User: The target is translation initiation factor IF-1 from Alphaproteobacteria: MAKTEPIIVTGEVIKVLPKETKFKVKLSDSEHIITAYISGKIRMHHIKIIRGDKVDVEMTPYDLNMGRITHRHK

The starting binder is a nanobody: QVQLVESGGGMVQPGGSLRLSCAASGFTGGTIYMSWVRRAPGKGPEWVSVIKVDTNEKVYADSVEGRFTISRDNAKNTLYLQMNSLKPEDTALYYCARTIQEGRKSSIYWGQGTQVTVSS

This is the structural model for those sequences.
């Protein structure tokens, strides 16, 4: 049973989905668009994510279409 | 700086086999994962298989396990996908991806895809 290392990529929020719990994020330097949720840390700090925000996204190697927003850049 | 080019796609009958290749050019140091992802007509992307570079651990989606084999050749900087016992539902555009870690951040590089069509 091998441990996986998280994949941490940057991207830009291009769409906020209904209820503002999921987002479409275009990953940097690609045309790849993923669906992302906010992390508990983002929620705990009441950080609002809007279209155009630059974010860090944590992903697993087993699903390159989904990720978790862990950081919003200024 | 990393460019990925897939090849080996084509048309085959159900039960047939194909071997996909993904050649990388440019600097590939820091690669931690190599992956195959497919996109069927009108559908979103579906993860197929991944190899973890440091352990050589290989993992497959349930839909292809036992039929597909991921492998790589470090000397040629090439990733492969051997596809056996192909079914019509395997019809898709197959992309390779390479995950490169640079410090605490990663970059994912994608190829342009190679078409696989399985039809009677």
């Amino acid at each position: 049973m091998a441990k996986t290392e998280p994949i941490i990529v940057t991207g830009e929020v291009i769409k906020v989905l209904p209820k503002e719990t999921k987002f479409k994020v275009k990953l940097s330097d690609s045309e790849h668009i993923i669906t992302a949720y906010i992390s508990g840390k983002i929620r705990m700090h009441h950080i609002k994510i809007i279209r155009g925000d630059k974010v860090d996204v944590e992903m697993t190697p087993y699903d390159l279409n989904m990720g978790r927003i862990t950081h919003r850049h200024k | 700086q990393v460019q990925l080019v897939e090849s080996g796609g084509g048309m085959v009958q159900p039960g047939g086999s194909l071997r996909l290749s993904c050649a990388a050019s440019g600097f590939t140091g820091g690669t931690i994962y190599m992956s195959w992802v497919r996109r069927a007509p009108g559908k979103g992307p579906e993860w197929v298989s991944v190899i973890k570079v440091d352990t050589n651990e290989k993992v497959y989606a349930d839909s292809v396990e036992g039929r597909f084999t991921i492998s790589r050749d470090n000397a040629k900087n090439t990733l492969y996908l051997q596809m056996n016992s192909l079914k019509p539902e395997d019809t898709a555009l197959y992309y390779c991806a390479r995950t490169i870690q640079e410090g605490r951040k990663s970059s994912i590089y994608w190829g342009q895809g190679t078409q696989v069509t399985v039809s009677s």

Where do they meet?

Advisor: The site spans target strand residues, including Ile7 to Thr10, Asp56 and Met59, along with the N-terminal stretch and the loop carrying Pro61, Tyr62 and Leu64. The nanobody uses all three binding loops (CDRs) and some framework. All structures and binding effects here are computed predictions, not experimental findings.

User: What does Lys105→Tyr do in the binder?

Advisor: Lys105 in CDR3 lies against target Thr10 and forms a salt bridge with Asp56. The variant is expected to be a stronger binder and becomes the working design. Tyrosine contacts target Ile8, Thr10 and Asp56, hydrogen bonding to the aspartate. Its ring probably covers enough of the strand surface to outweigh the lost charge pair.

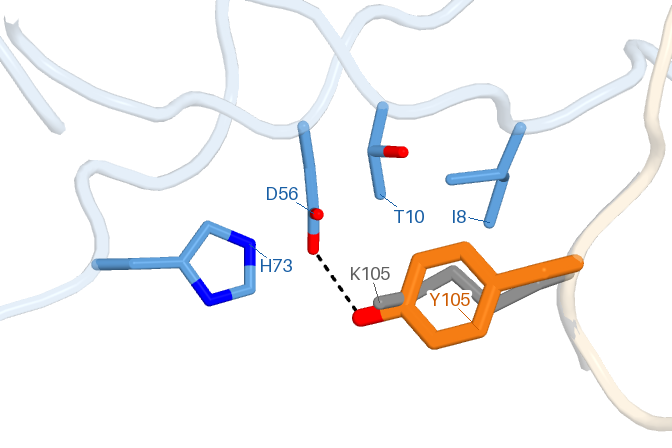
Lys105→Tyr, with the old side chain gray, the new one orange, and target Ile8, Thr10, Asp56 and His73 blue. The close-ups each come from a single predicted structure, whose polar contacts are dashed; only those that persist from model to model count as bonds in the text.

User: What about Ser35→Trp?

Advisor: Ser35 in CDR1 only grazes target Leu64. A weaker binder is expected, so serine stays. Tryptophan reaches target Ile7, Pro61 and Leu64, and neighbouring binder residues gain contacts too. Those gains do not explain the result, though the ring may be too bulky here.

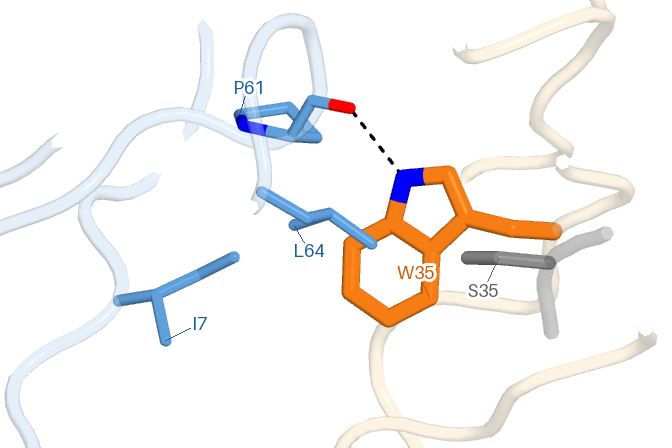
Ser35→Trp beside target Ile7, Pro61 and Leu64.

User: And Ser106→Ile?

Advisor: Ser106 in CDR3 makes a backbone-to-backbone hydrogen bond with target Ile8. This variant is expected to be a far weaker binder and is set aside. No reliable bound arrangement emerges. Isoleucine has the same backbone groups, but its branched side chain may keep the two chains from pairing.

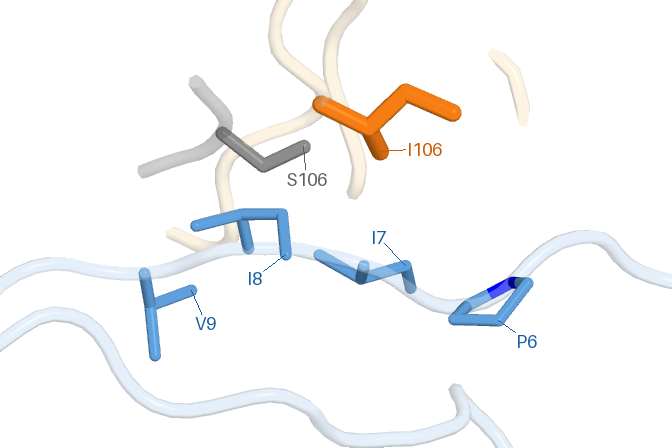
Ser106→Ile with target Pro6, Ile7, Ile8 and Val9.

User: How does Tyr33→Thr fare?

Advisor: Tyr33 in CDR1 rests against target Thr4, Ile7 and Pro61. With threonine, the nanobody is expected to be a weaker binder, so tyrosine remains. The new residue makes no lasting target contact, probably because it is too short to span the gap the ring fills.

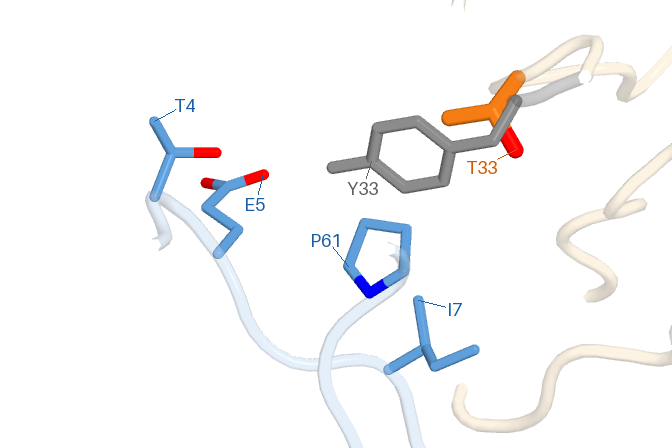
Tyr33→Thr near target Thr4, Glu5, Ile7 and Pro61.

User: What happens with Glu57→Arg?

Advisor: Glu57 in CDR2 has no consistent target contact at this step. Predicted binding is about the same, and the change is not kept. Arginine merely brushes target Ala2, which suggests that neither charge has a useful partner in this design.

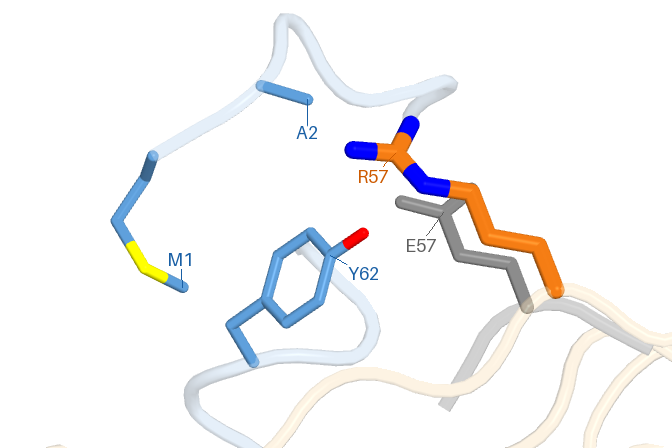
Glu57→Arg with target Met1, Ala2 and Tyr62.

User: And Ile108→Thr?

Advisor: Ile108 in CDR3 sits against target Ile7 and Val9. A much weaker binder is expected, and isoleucine stays. The variant cannot be placed on the target with confidence. Threonine keeps the branched shape but is smaller and polar, likely a poor match for this hydrophobic patch.

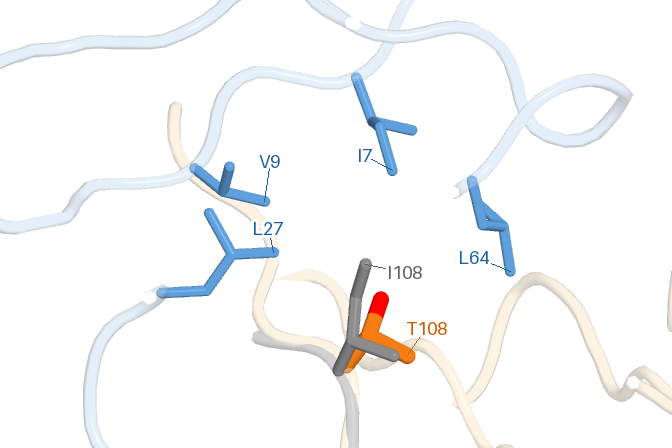
Ile108→Thr laid onto the earlier design's pose, with target Ile7, Val9, Leu27 and Leu64.

User: What about Ile108→Ser?

Advisor: This replaces the same isoleucine, which touches target Ile7 and Val9. It too is expected to be a far weaker binder than the working design and is dropped. Again the bound arrangement is uncertain. Serine offers even less nonpolar surface, supporting the inference that this patch needs hydrophobic cover.

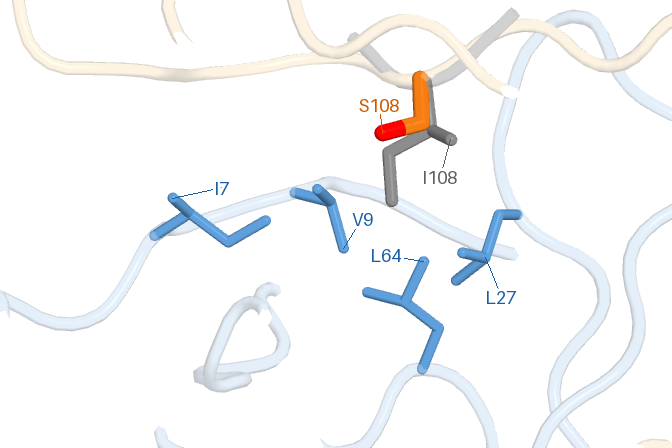
Ile108→Ser laid onto the earlier design's pose, with target Ile7, Val9, Leu27 and Leu64.

User: What does Arg104→Lys do?

Advisor: Arg104 in CDR3 forms a salt bridge with target Asp56. Expected binding is essentially unchanged, so the working design keeps arginine. Lysine makes the same bridge, suggesting that either positive side chain can serve.

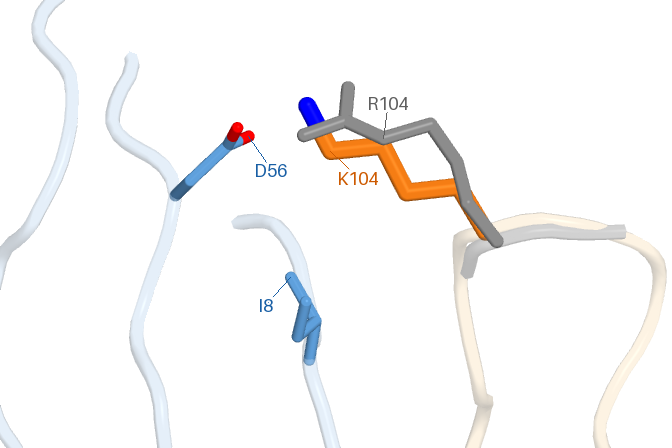
Arg104→Lys beside target Ile8 and Asp56.

User: And Thr99→Val?

Advisor: Thr99 in CDR3 leans on target Ile7. The change is expected to give a stronger binder and is carried forward alongside Tyr105. Valine keeps that contact and adds target Leu64. Swapping a hydroxyl for a methyl preserves the size while probably suiting these two nonpolar neighbours better.

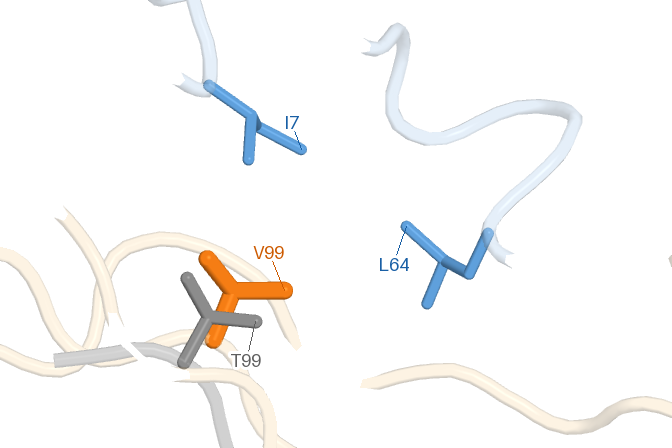
Thr99→Val with target Ile7 and Leu64.

User: How does Ser35→Trp fare with Val99 in the binder?

Advisor: Ser35 now lightly touches target Pro61 and Leu64. This time a far weaker binder is expected, and serine again stays. Tryptophan contacts target Ile7, Pro61 and Leu64 and hydrogen bonds to the Pro61 backbone, while binder Val37 also reaches Leu64. However, binder Val99 loses target Leu64, and binder Ile108 loses both Met59 and Leu64. The ring seems to compete for a surface that its neighbours already cover well.

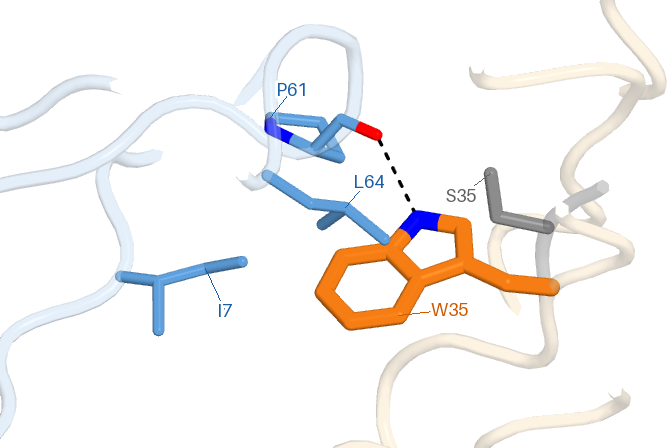
Ser35→Trp in the Val99 design, with target Ile7, Pro61 and Leu64.

User: What about Lys52→Tyr?

Advisor: Lys52 in CDR2 donates a hydrogen bond to the backbone of target Lys3. The variant is expected to be a weaker binder and is not adopted. Tyrosine bonds to target Tyr62 instead, and binder Ser106 and Ile108 gain contact with target Ile7. Yet binder Tyr33 loses its hold on target Ile7 and the Glu5 backbone, and binder Val50 parts from Tyr62. That rearrangement apparently costs more than it returns.

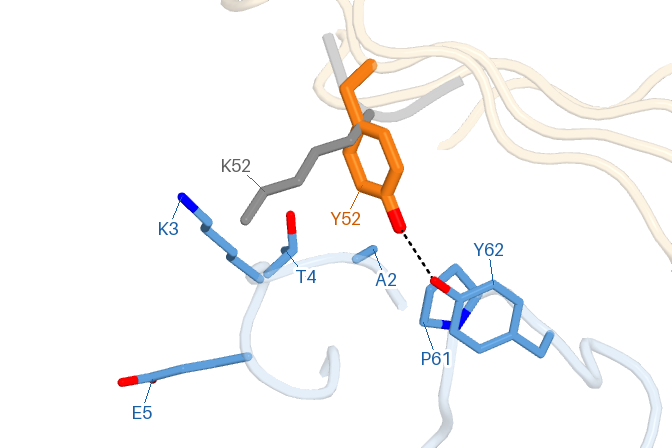
Lys52→Tyr among target Ala2, Lys3, Thr4, Glu5, Pro61 and Tyr62.

User: And Lys52→Arg?

Advisor: The starting point is again lysine bonded to the target's Lys3 backbone. Arginine is also expected to make a weaker binder, so lysine remains. The new side chain only skims target Glu5, and binder Val99 loses target Leu64. Both replacements give up the backbone bond, so lysine's particular reach and shape may matter more than charge alone.

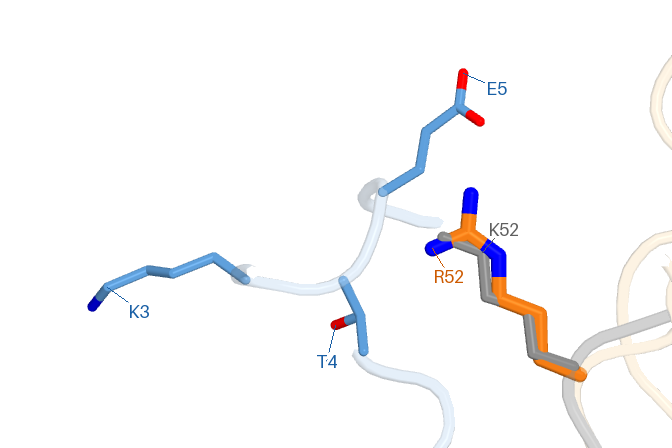
Lys52→Arg near target Lys3, Thr4 and Glu5.

User: What happens with Gln101→Arg?

Advisor: Gln101 in CDR3 makes only glancing contact with target Pro6. A stronger binder is expected, and Arg101 joins Val99 and Tyr105 in the working design. Arginine lies along target Glu5 and forms a salt bridge with it. Binder Ile32 also meets Glu5, while binder Tyr33 and Lys52 pick up target Met1. The new charge pair plausibly helps settle the target's N-terminal stretch against the nanobody.

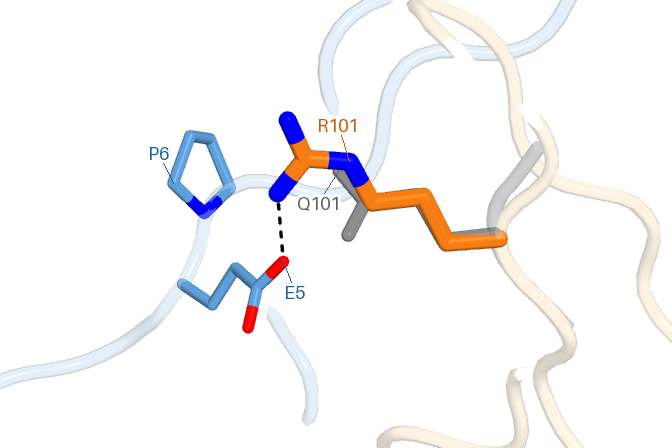
Gln101→Arg beside target Glu5 and Pro6.

User: What does Val99→Ile do?

Advisor: Val99 touches target Ile7 and Leu64. With isoleucine, the design is expected to be a weaker binder, so valine stays. The larger residue keeps only Ile7, and binder Tyr33 loses target Met1. Taken with threonine, this suggests that the position prefers a side chain that is both nonpolar and compact.

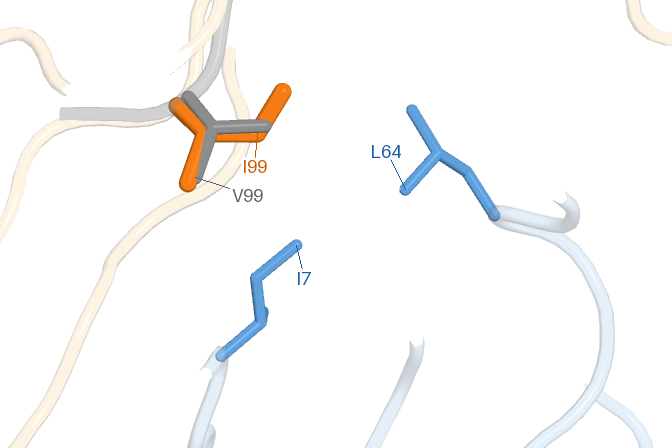
Val99→Ile with target Ile7 and Leu64.

User: And Ile108→Lys?

Advisor: In the current working design, Ile108 nestles against target Val9, Met59 and Leu64. A far weaker binder is expected, and the change is discarded. Lysine scarcely reaches Leu64. Binder Val37, Pro45 and Val50 gain contacts on that target loop, but Pro45 loses target Asn65, and binder Tyr33 and Lys52 lose target Met1. Like the two polar replacements, a charged one probably cannot satisfy this hydrophobic patch.

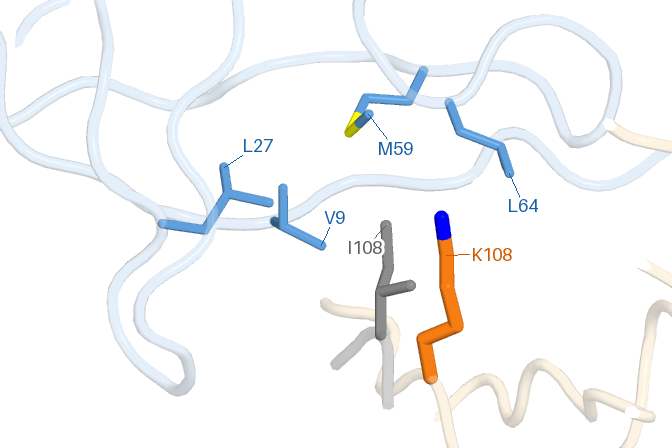
Ile108→Lys with target Val9, Leu27, Met59 and Leu64.

User: How does Glu57→Arg fare in this working design?

Advisor: Glu57 now rests against target Met1. Here the variant is expected to be a weaker binder, so glutamate is retained. Arginine again just brushes target Ala2, while binder Tyr33, Lys52 and Val59 all lose Met1. A change that is neutral in the earlier design likely hurts here because there is now a cluster around Met1 to disturb.

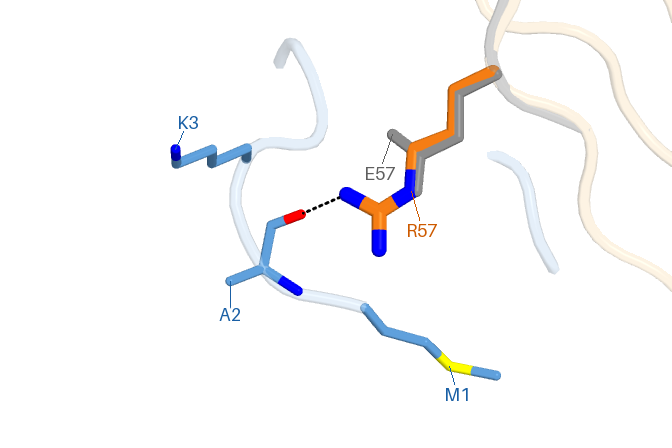
Glu57→Arg near target Met1, Ala2 and Lys3.

User: Which design comes out best overall?

Advisor: The one carrying Thr99→Val/Gln101→Arg/Lys105→Tyr. It is expected to be a far stronger binder than the start, and its interface is predicted with confidence.

Its sequence is: QVQLVESGGGMVQPGGSLRLSCAASGFTGGTIYMSWVRRAPGKGPEWVSVIKVDTNEKVYADSVEGRFTISRDNAKNTLYLQMNSLKPEDTALYYCARVIREGRYSSIYWGQGTQVTVSS

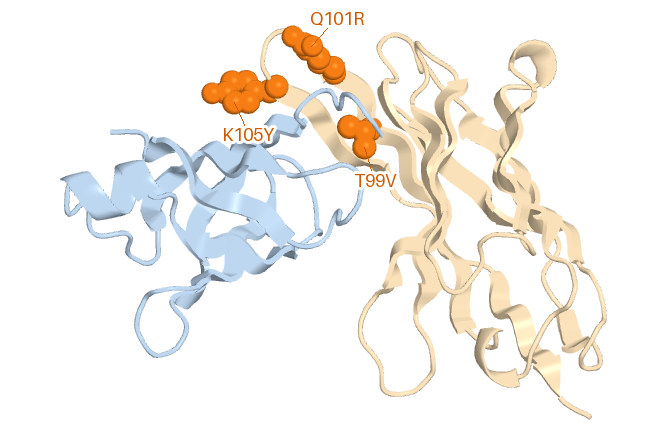
The whole final complex, with the target pale blue, the binder pale orange, and the side chains that differ from the start as orange spheres.

User: What does this target want from a binder?

Advisor: The predictions favor closely fitted nonpolar side chains over target Ile7, Val9, Met59 and Leu64, supplied by binder Ile108 and the compact Val99. Beside them, the small Ser106 pairs its backbone with target Ile8. Aromatic residues extend the interface: binder Tyr105 covers target Ile8 and Thr10 and bonds to Asp56, while binder Tyr33 reaches target Ile7 and Pro61. Framework Trp47 and Trp110 also make contact, though no step tests them.

Positive charges are favored where they meet an acidic partner, with binder Arg101 at target Glu5 and either arginine or lysine at binder position 104 for target Asp56. Binder Lys52 and Glu57 appear to suit the target's N-terminal stretch.

On the binder, the predictions argue against polar or charged residues at 108, tryptophan at 35, isoleucine at 99 or 106, a short side chain at 33, tyrosine or arginine at 52, and arginine at 57 once target Met1 is engaged. Added contacts appear most useful when they leave the neighbouring ones intact.